Nanobody design against the Fe-S cluster assembly protein HesB

The target is HesB from Propionibacteriales, possibly a single domain of it: MLALTENVTEIVKHLTDEVPAVAGIRIATEPDGQSLSVSPADQAAPTDQVIEQDGATVYVDESATALLDDKVLDGGVDAEGNIEFALGQQA

The starting nanobody, numbered sequentially rather than by an antibody scheme: EVQLVESGGGLVQPGGSLRLSCAASGGTSSNYIWGWFRQAPGKEREFVAAIFLSFNFAAYADSVKGRFTISADNSKNTAYLQMNSLKPEDTAVYYCAKYRRFYEWDWGQGTLVTVSS

Predicted complex (target, then binder):
Amino acid sequence: MLALTENVTEIVKHLTDEVPAVAGIRIATEPDGQSLSVSPADQAAPTDQVIEQDGATVYVDESATALLDDKVLDGGVDAEGNIEFALGQQA
Amino acid sequence: EVQLVESGGGLVQPGGSLRLSCAASGGTSSNYIWGWFRQAPGKEREFVAAIFLSFNFAAYADSVKGRFTISADNSKNTAYLQMNSLKPEDTAVYYCAKYRRFYEWDWGQGTLVTVSS
């Protein structure tokens, strides 16, 4: 199961608090298998994996579930307020 | 600070359309999150729409889904709200907002939209 850092859970909680129509973020992998497609989401798709951690909700597209099972999602906010995400390996 | 100026409000008949514009100026802002909110007389300000340009994602309040479309032109530092199939209950002052950082938004002064026969 994809693991979430505290950076990610804080980012998601802020987004959902500030924009009422957003319920969380949704993750899919790009066709190359090395990049994420990450976006805000207003609901889960019927076949999404739903991860709830520390008040943050993350949806994982069915096509990406197995690829992300051993990964950790990290993130950050730069000085200009831009939100970025990155994958790492679970220990 | 970023200054936001709304335009395009006015009086329109039910079933009509309006396009609101919001131009940002007077500062530097690299984030790409815009919002539209509205406040009807005697009511609290409510969320209408937001666009997350970096993610090509837009979200809408249930009351406007299918009728309103938010968009933005990053090169003009401008956001838009296309409002179709307007109803009397859409009457409100419409506010543009631009995200600066967590819990901090820049707000416009608002533009009045009146939907009436």

All structures and binding outcomes here are computational estimates, and none has been measured.

The first variant changes Phe52 to Tyr in CDR2, where the phenylalanine packs against the target's Leu15, Val19, Val22 and Pro40. The read on this mutation is a probable loss in predicted affinity. No reliable complex emerges, perhaps because this background cannot accommodate a hydroxyl in that nonpolar patch. The starting design stays the incumbent, the best design so far, from which each variant is made until one beats it.

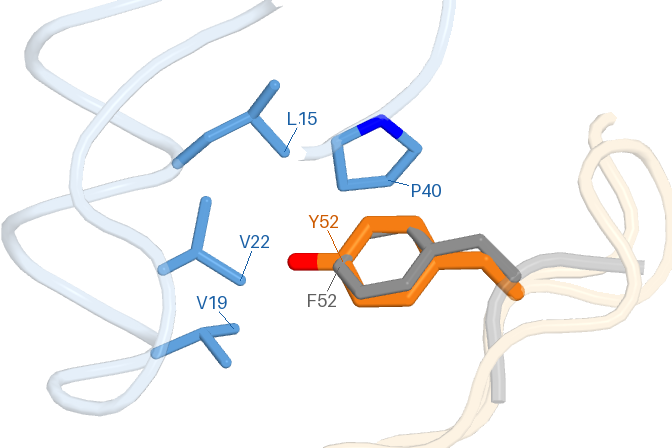
Phe52 to Tyr beside target Leu15, Val19, Val22 and Pro40, with the old side chain gray, the new one orange and the target blue. In every panel, a dashed line is a polar contact in that particular model; some don't hold up in repeat predictions, and the text doesn't count them.

The next variant combines Tyr32 to Met in CDR1, Phe55 to Arg in CDR2 and Tyr99 to Ser in CDR3. Phe55 lies against target Val38, Ser39, Pro40 and Phe85, while Tyr32 only grazes Asn82 and Tyr99 grazes Glu18 and Gly81. Predicted affinity declines, and the binding position becomes uncertain. A charge on the largely hydrophobic surface under Phe55 is a plausible cause, though the mutations cannot be separated.

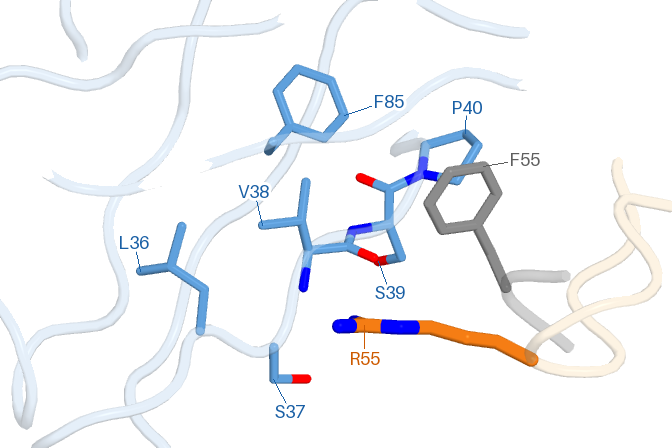
Phe55 to Arg, overlaid on the incumbent's pose, near target Val38, Ser39, Pro40 and Phe85.

Tyr103 to Arg replaces a CDR3 ring that contacts target His14, Asp17 and Glu18, hydrogen bonding to Asp17 and making a backbone hydrogen bond with Glu18. Next to the incumbent, this variant is predicted to bind worse. It has no dependable pose, which suggests that a charge complementary to the acidic residues does not make up for the tyrosine.

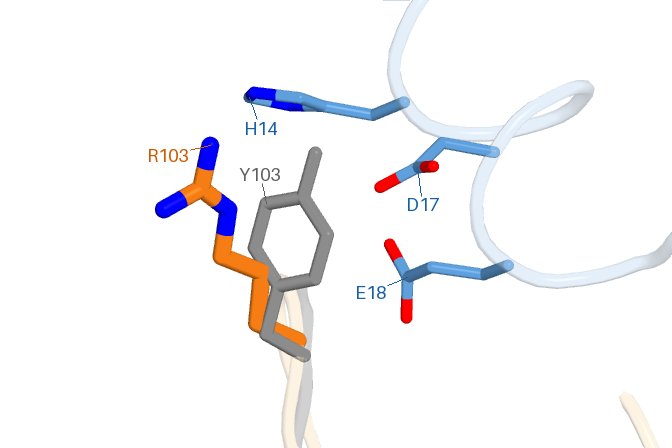
Tyr103 to Arg, overlaid on the incumbent's pose, near target His14, Asp17 and Glu18.

Phe52 to Leu puts an aliphatic side chain where the ring meets target Leu15, Val19, Val22 and Pro40. The computed verdict is a probable loss in affinity. The model cannot place the variant with confidence; leucine is hydrophobic but may be too small to span the patch.

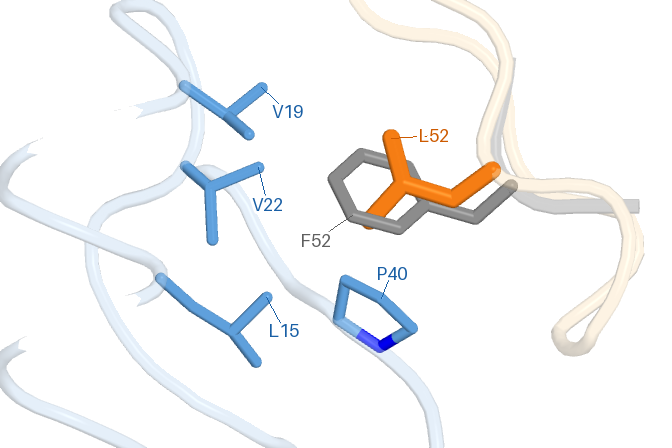
Phe52 to Leu beside target Leu15, Val19, Val22 and Pro40.

Tyr103 to His puts a smaller ring at the contact with target His14, Asp17 and Glu18. For this variant, modelled affinity falls. The pose is unresolved, and histidine may lack the reach to reproduce the hydrogen bond to Asp17.

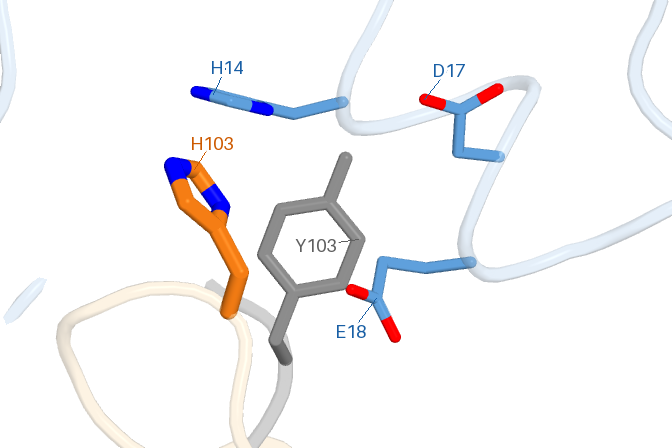
Tyr103 to His beside target His14, Asp17 and Glu18.

Trp105 to Asn alters a CDR3 residue that hydrogen bonds to target Glu18 and rests on Val19. Compared with the incumbent, the variant is expected to bind less well. No clear binding mode is found. Asparagine can donate a hydrogen bond, but probably cannot cover Val19 as the broad indole does.

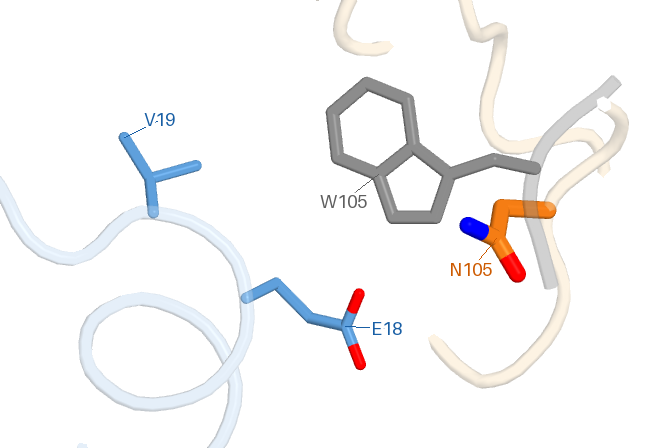
Trp105 to Asn beside target Glu18 and Val19.

Another variant joins Ser30 to Arg in CDR1 with Phe52 to Leu and Ala59 to Ser in CDR2. Ser30 hydrogen bonds to target Glu80, Phe52 covers the patch around Leu15, and Ala59 just brushes Ala21. The prediction points to a loss in affinity, with no trustworthy pose. Leu52 is already unfavorable alone, so this says little about the other mutations except that they do not rescue it.

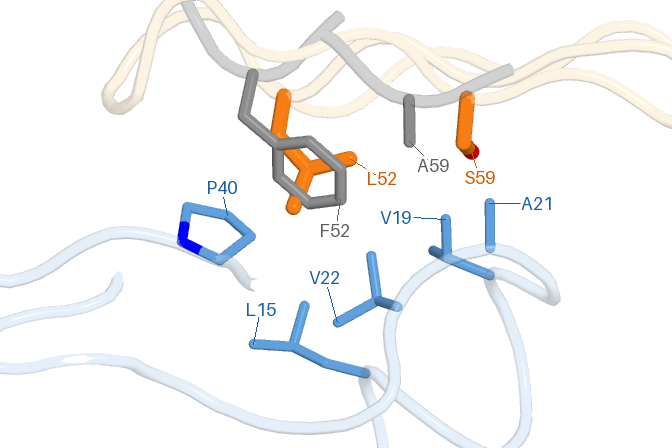
Phe52 to Leu and Ala59 to Ser near target Leu15, Val19, Ala21, Val22 and Pro40.

Arg100 to His changes a CDR3 residue with only a glancing contact to target Gly81. Computed affinity declines, and the complex is no longer well defined. So marginal a contact does not explain the result; the arginine may help shape the loop.

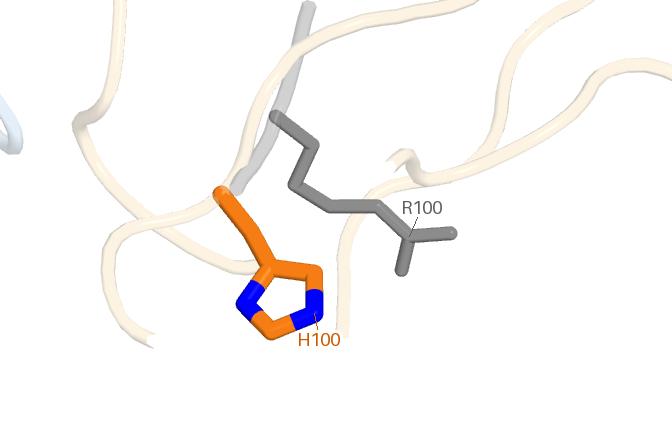
Arg100 to His, with no target residue close enough to be drawn.

Tyr103 to Leu puts a purely nonpolar side chain in place of the one touching target His14, Asp17 and Glu18. Against the incumbent, it is predicted to bind more weakly, and its placement is uncertain. With arginine, histidine and leucine all disfavored, this background seems to need tyrosine's combination of ring and hydroxyl.

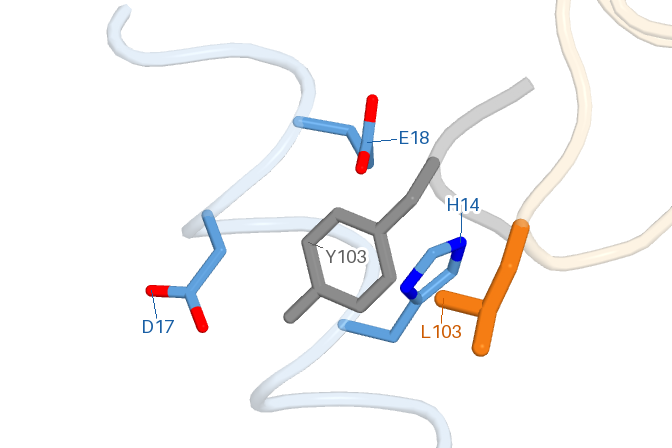
Tyr103 to Leu beside target His14, Asp17 and Glu18.

Glu104 to Tyr swaps a CDR3 acid that only skims target Glu18. The read here is a probable drop in predicted affinity, without a credible pose. Removing one of two neighboring negative charges might seem helpful, and the contacts do not account for the outcome.

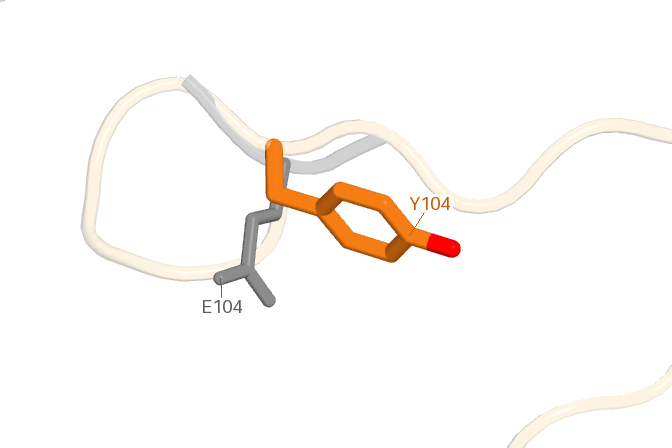
Glu104 to Tyr, with no target residue close enough to be drawn.

Arg101 to Ile replaces a CDR3 residue that hardly reaches target Glu18. For this variant, predicted affinity improves, and it becomes the incumbent. Ile101 nestles against target His14, Leu15, Val77 and Ile83, so the gain likely comes from filling a mostly hydrophobic site that arginine leaves unused. Binder Asn31 also gains a hydrogen bond to Asn82, Phe55 reaches Ile83 and Tyr99 settles on Glu18, while Tyr103 lets go of His14 and Asp17.

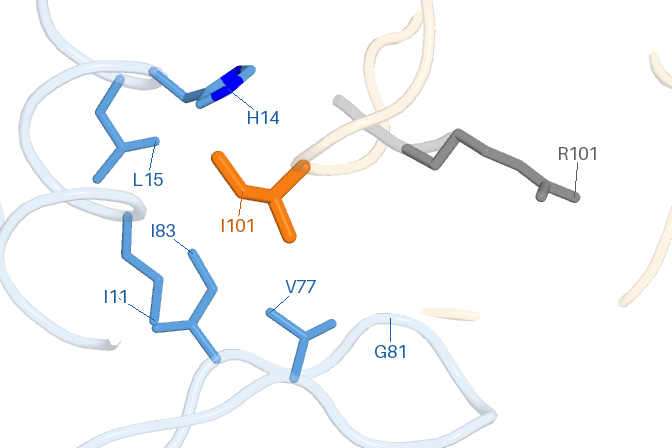
Arg101 to Ile among target Ile11, His14, Leu15, Val77, Gly81 and Ile83.

Phe57 to Tyr adds a hydroxyl to a CDR2 ring lying on target Pro40 and Ala41. Next to the incumbent, this variant is predicted to bind better, and it takes over with Ile101 retained. Tyr57 keeps only the Pro40 contact, and binder Phe52 loses touch with Leu15. The contacts do not explain the gain, though a hydroxyl may suit a partly exposed position.

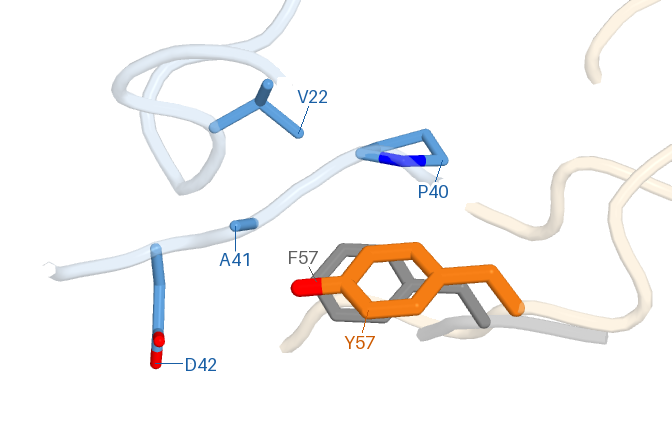
Phe57 to Tyr near target Val22, Pro40, Ala41 and Asp42.

The following variant brings together Asn31 to Tyr, Phe52 to Tyr and Tyr99 to Arg. In the incumbent, Asn31 hydrogen bonds to target Asn82, Phe52 sits on Val19, Val22 and Pro40, and Tyr99 leans on Glu18. The computed verdict is a large gain in affinity, and all three mutations are carried forward.

Tyr52 hydrogen bonds to the backbone of target Leu15 and packs against Leu15, Val22 and Pro40. Arg99 forms a salt bridge with Asp17 and both packs against and hydrogen bonds to His14. Tyr31 makes no lasting contact, but binder Tyr32 now lies on His14 and bonds to its side chain and backbone. Phe55 loses Ile83 and Phe85, and a salt bridge from binder Lys65 to Asp42 disappears. The new polar network plausibly drives the gain, but no single mutation can be credited. Tyr52 alone is unfavorable in the starting design, so its value apparently depends on its surroundings.

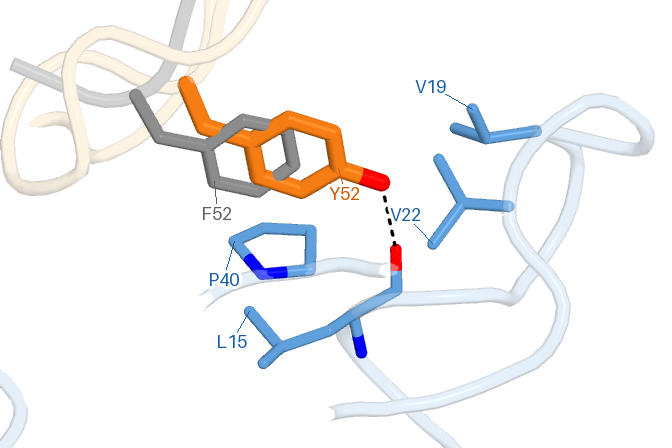
Phe52 to Tyr beside target Leu15, Val19, Val22 and Pro40.

Tyr52 to Trp is then paired with Ile101 to Thr and Phe102 to Gln in CDR3. Tyr52 holds the bond to target Leu15, Ile101 contacts His14, Val77 and Ile83, and Phe102 covers Glu10, Ile11, His14 and Val77, with a backbone hydrogen bond to His14. Modelled affinity declines sharply, and no convincing pose remains. Tryptophan may crowd its site while the polar replacements weaken hydrophobic packing, but their shares are unknown.

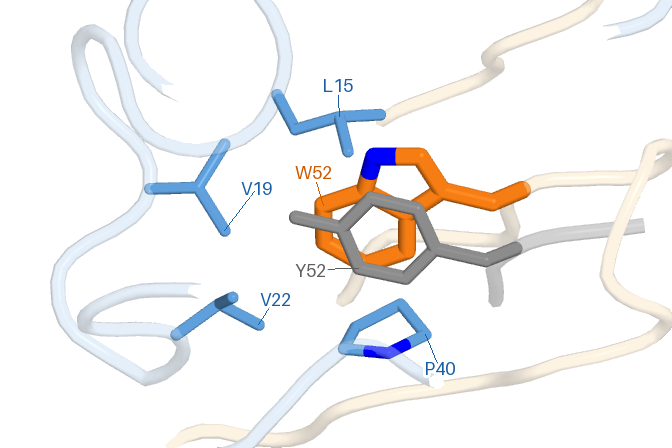
Tyr52 to Trp beside target Leu15, Val19, Val22 and Pro40.

Ala59 to Asp introduces a charge where the binder lightly touches target Ala21 and Val22. Relative to the incumbent, the variant is predicted to bind far worse, and it cannot be placed reliably. A carboxylate is probably costly to bury beside these nonpolar residues, especially on an acidic target.

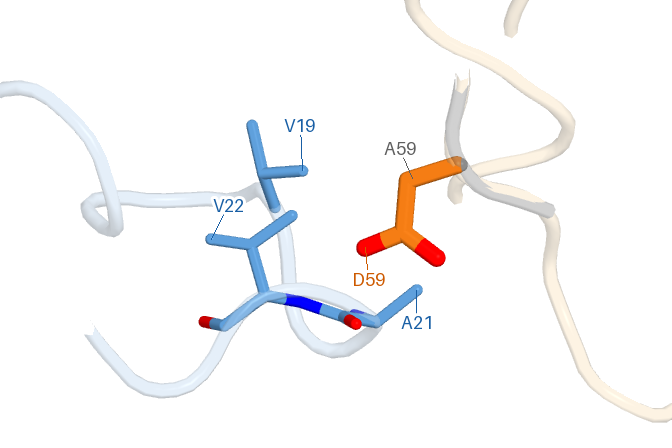
Ala59 to Asp, overlaid on the incumbent's pose, near target Val19, Ala21 and Val22.

Ala50 to Val in CDR2 comes with Tyr52 to Met and Arg100 to Val. Ala50 grazes target Val19, Tyr52 bonds to the Leu15 backbone, and Arg100 makes a backbone hydrogen bond with His14. The prediction is a large loss in affinity. Met52 still touches Leu15 and Pro40 but cannot keep the hydrogen bond, Val100 only brushes Gly81, and Val50 skims Val19 and Pro20. Binder Tyr32 leaves His14 altogether, while Ser29 bonds to the Glu80 backbone and Tyr31 packs against Glu80 and Asn82. These additions seem a poor trade for the bonds to His14 and Leu15, whichever mutation is responsible.

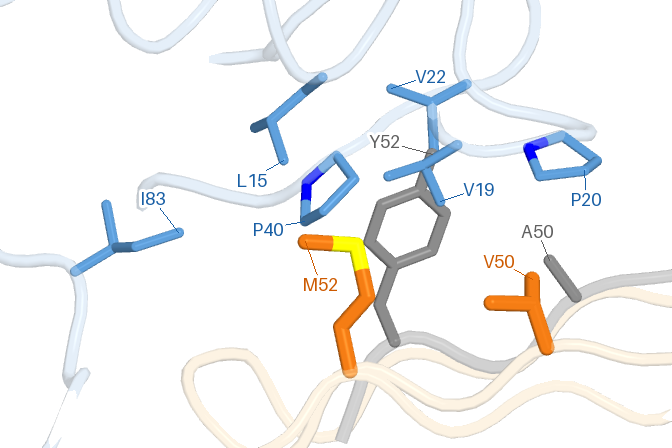
Tyr52 to Met and Ala50 to Val near target Leu15, Val19, Pro20, Val22, Pro40 and Ile83.

The best design overall carries Tyr31, Tyr52, Tyr57, Arg99 and Ile101. It has a confidently modelled interface and is predicted to bind far better than the start.

Its sequence is: EVQLVESGGGLVQPGGSLRLSCAASGGTSSYYIWGWFRQAPGKEREFVAAIYLSFNYAAYADSVKGRFTISADNSKNTAYLQMNSLKPEDTAVYYCAKRRIFYEWDWGQGTLVTVSS

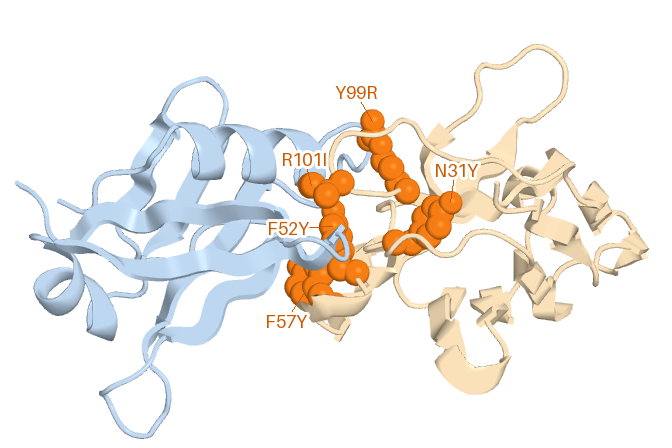
The final complex, with the target pale blue, the binder pale orange and side chains that differ from the start as orange spheres.

The predictions favor a binder that surrounds target His14 with hydrogen bonds and flanks them with hydrophobic packing. Binder Tyr32, Arg99, Arg100 and Phe102 all bond to His14, and Arg99 adds a positive charge opposite Asp17. Positions 101 and 102 suit nonpolar side chains, isoleucine and phenylalanine, across target Ile11, Val77 and Ile83. Position 52 favors a six-membered aromatic ring, with tyrosine reaching the Leu15 backbone in the improved background. Aromatic Phe55 and Tyr57 cover the strand around Pro40, framework Phe47 lies along Val19 to Ala21, Trp105 rests on Val19, and Ser30 bonds to Asn82.

The predictions disfavor leucine at binder position 52, aspartate at 59 and asparagine at 105. Charged or polar replacements at 55, 101 and 102 also look risky, though they appear only in combinations. Tyr103, Arg100 and Glu104 are best left alone on the evidence of the starting design, where even lightly touching residues prove sensitive to mutation.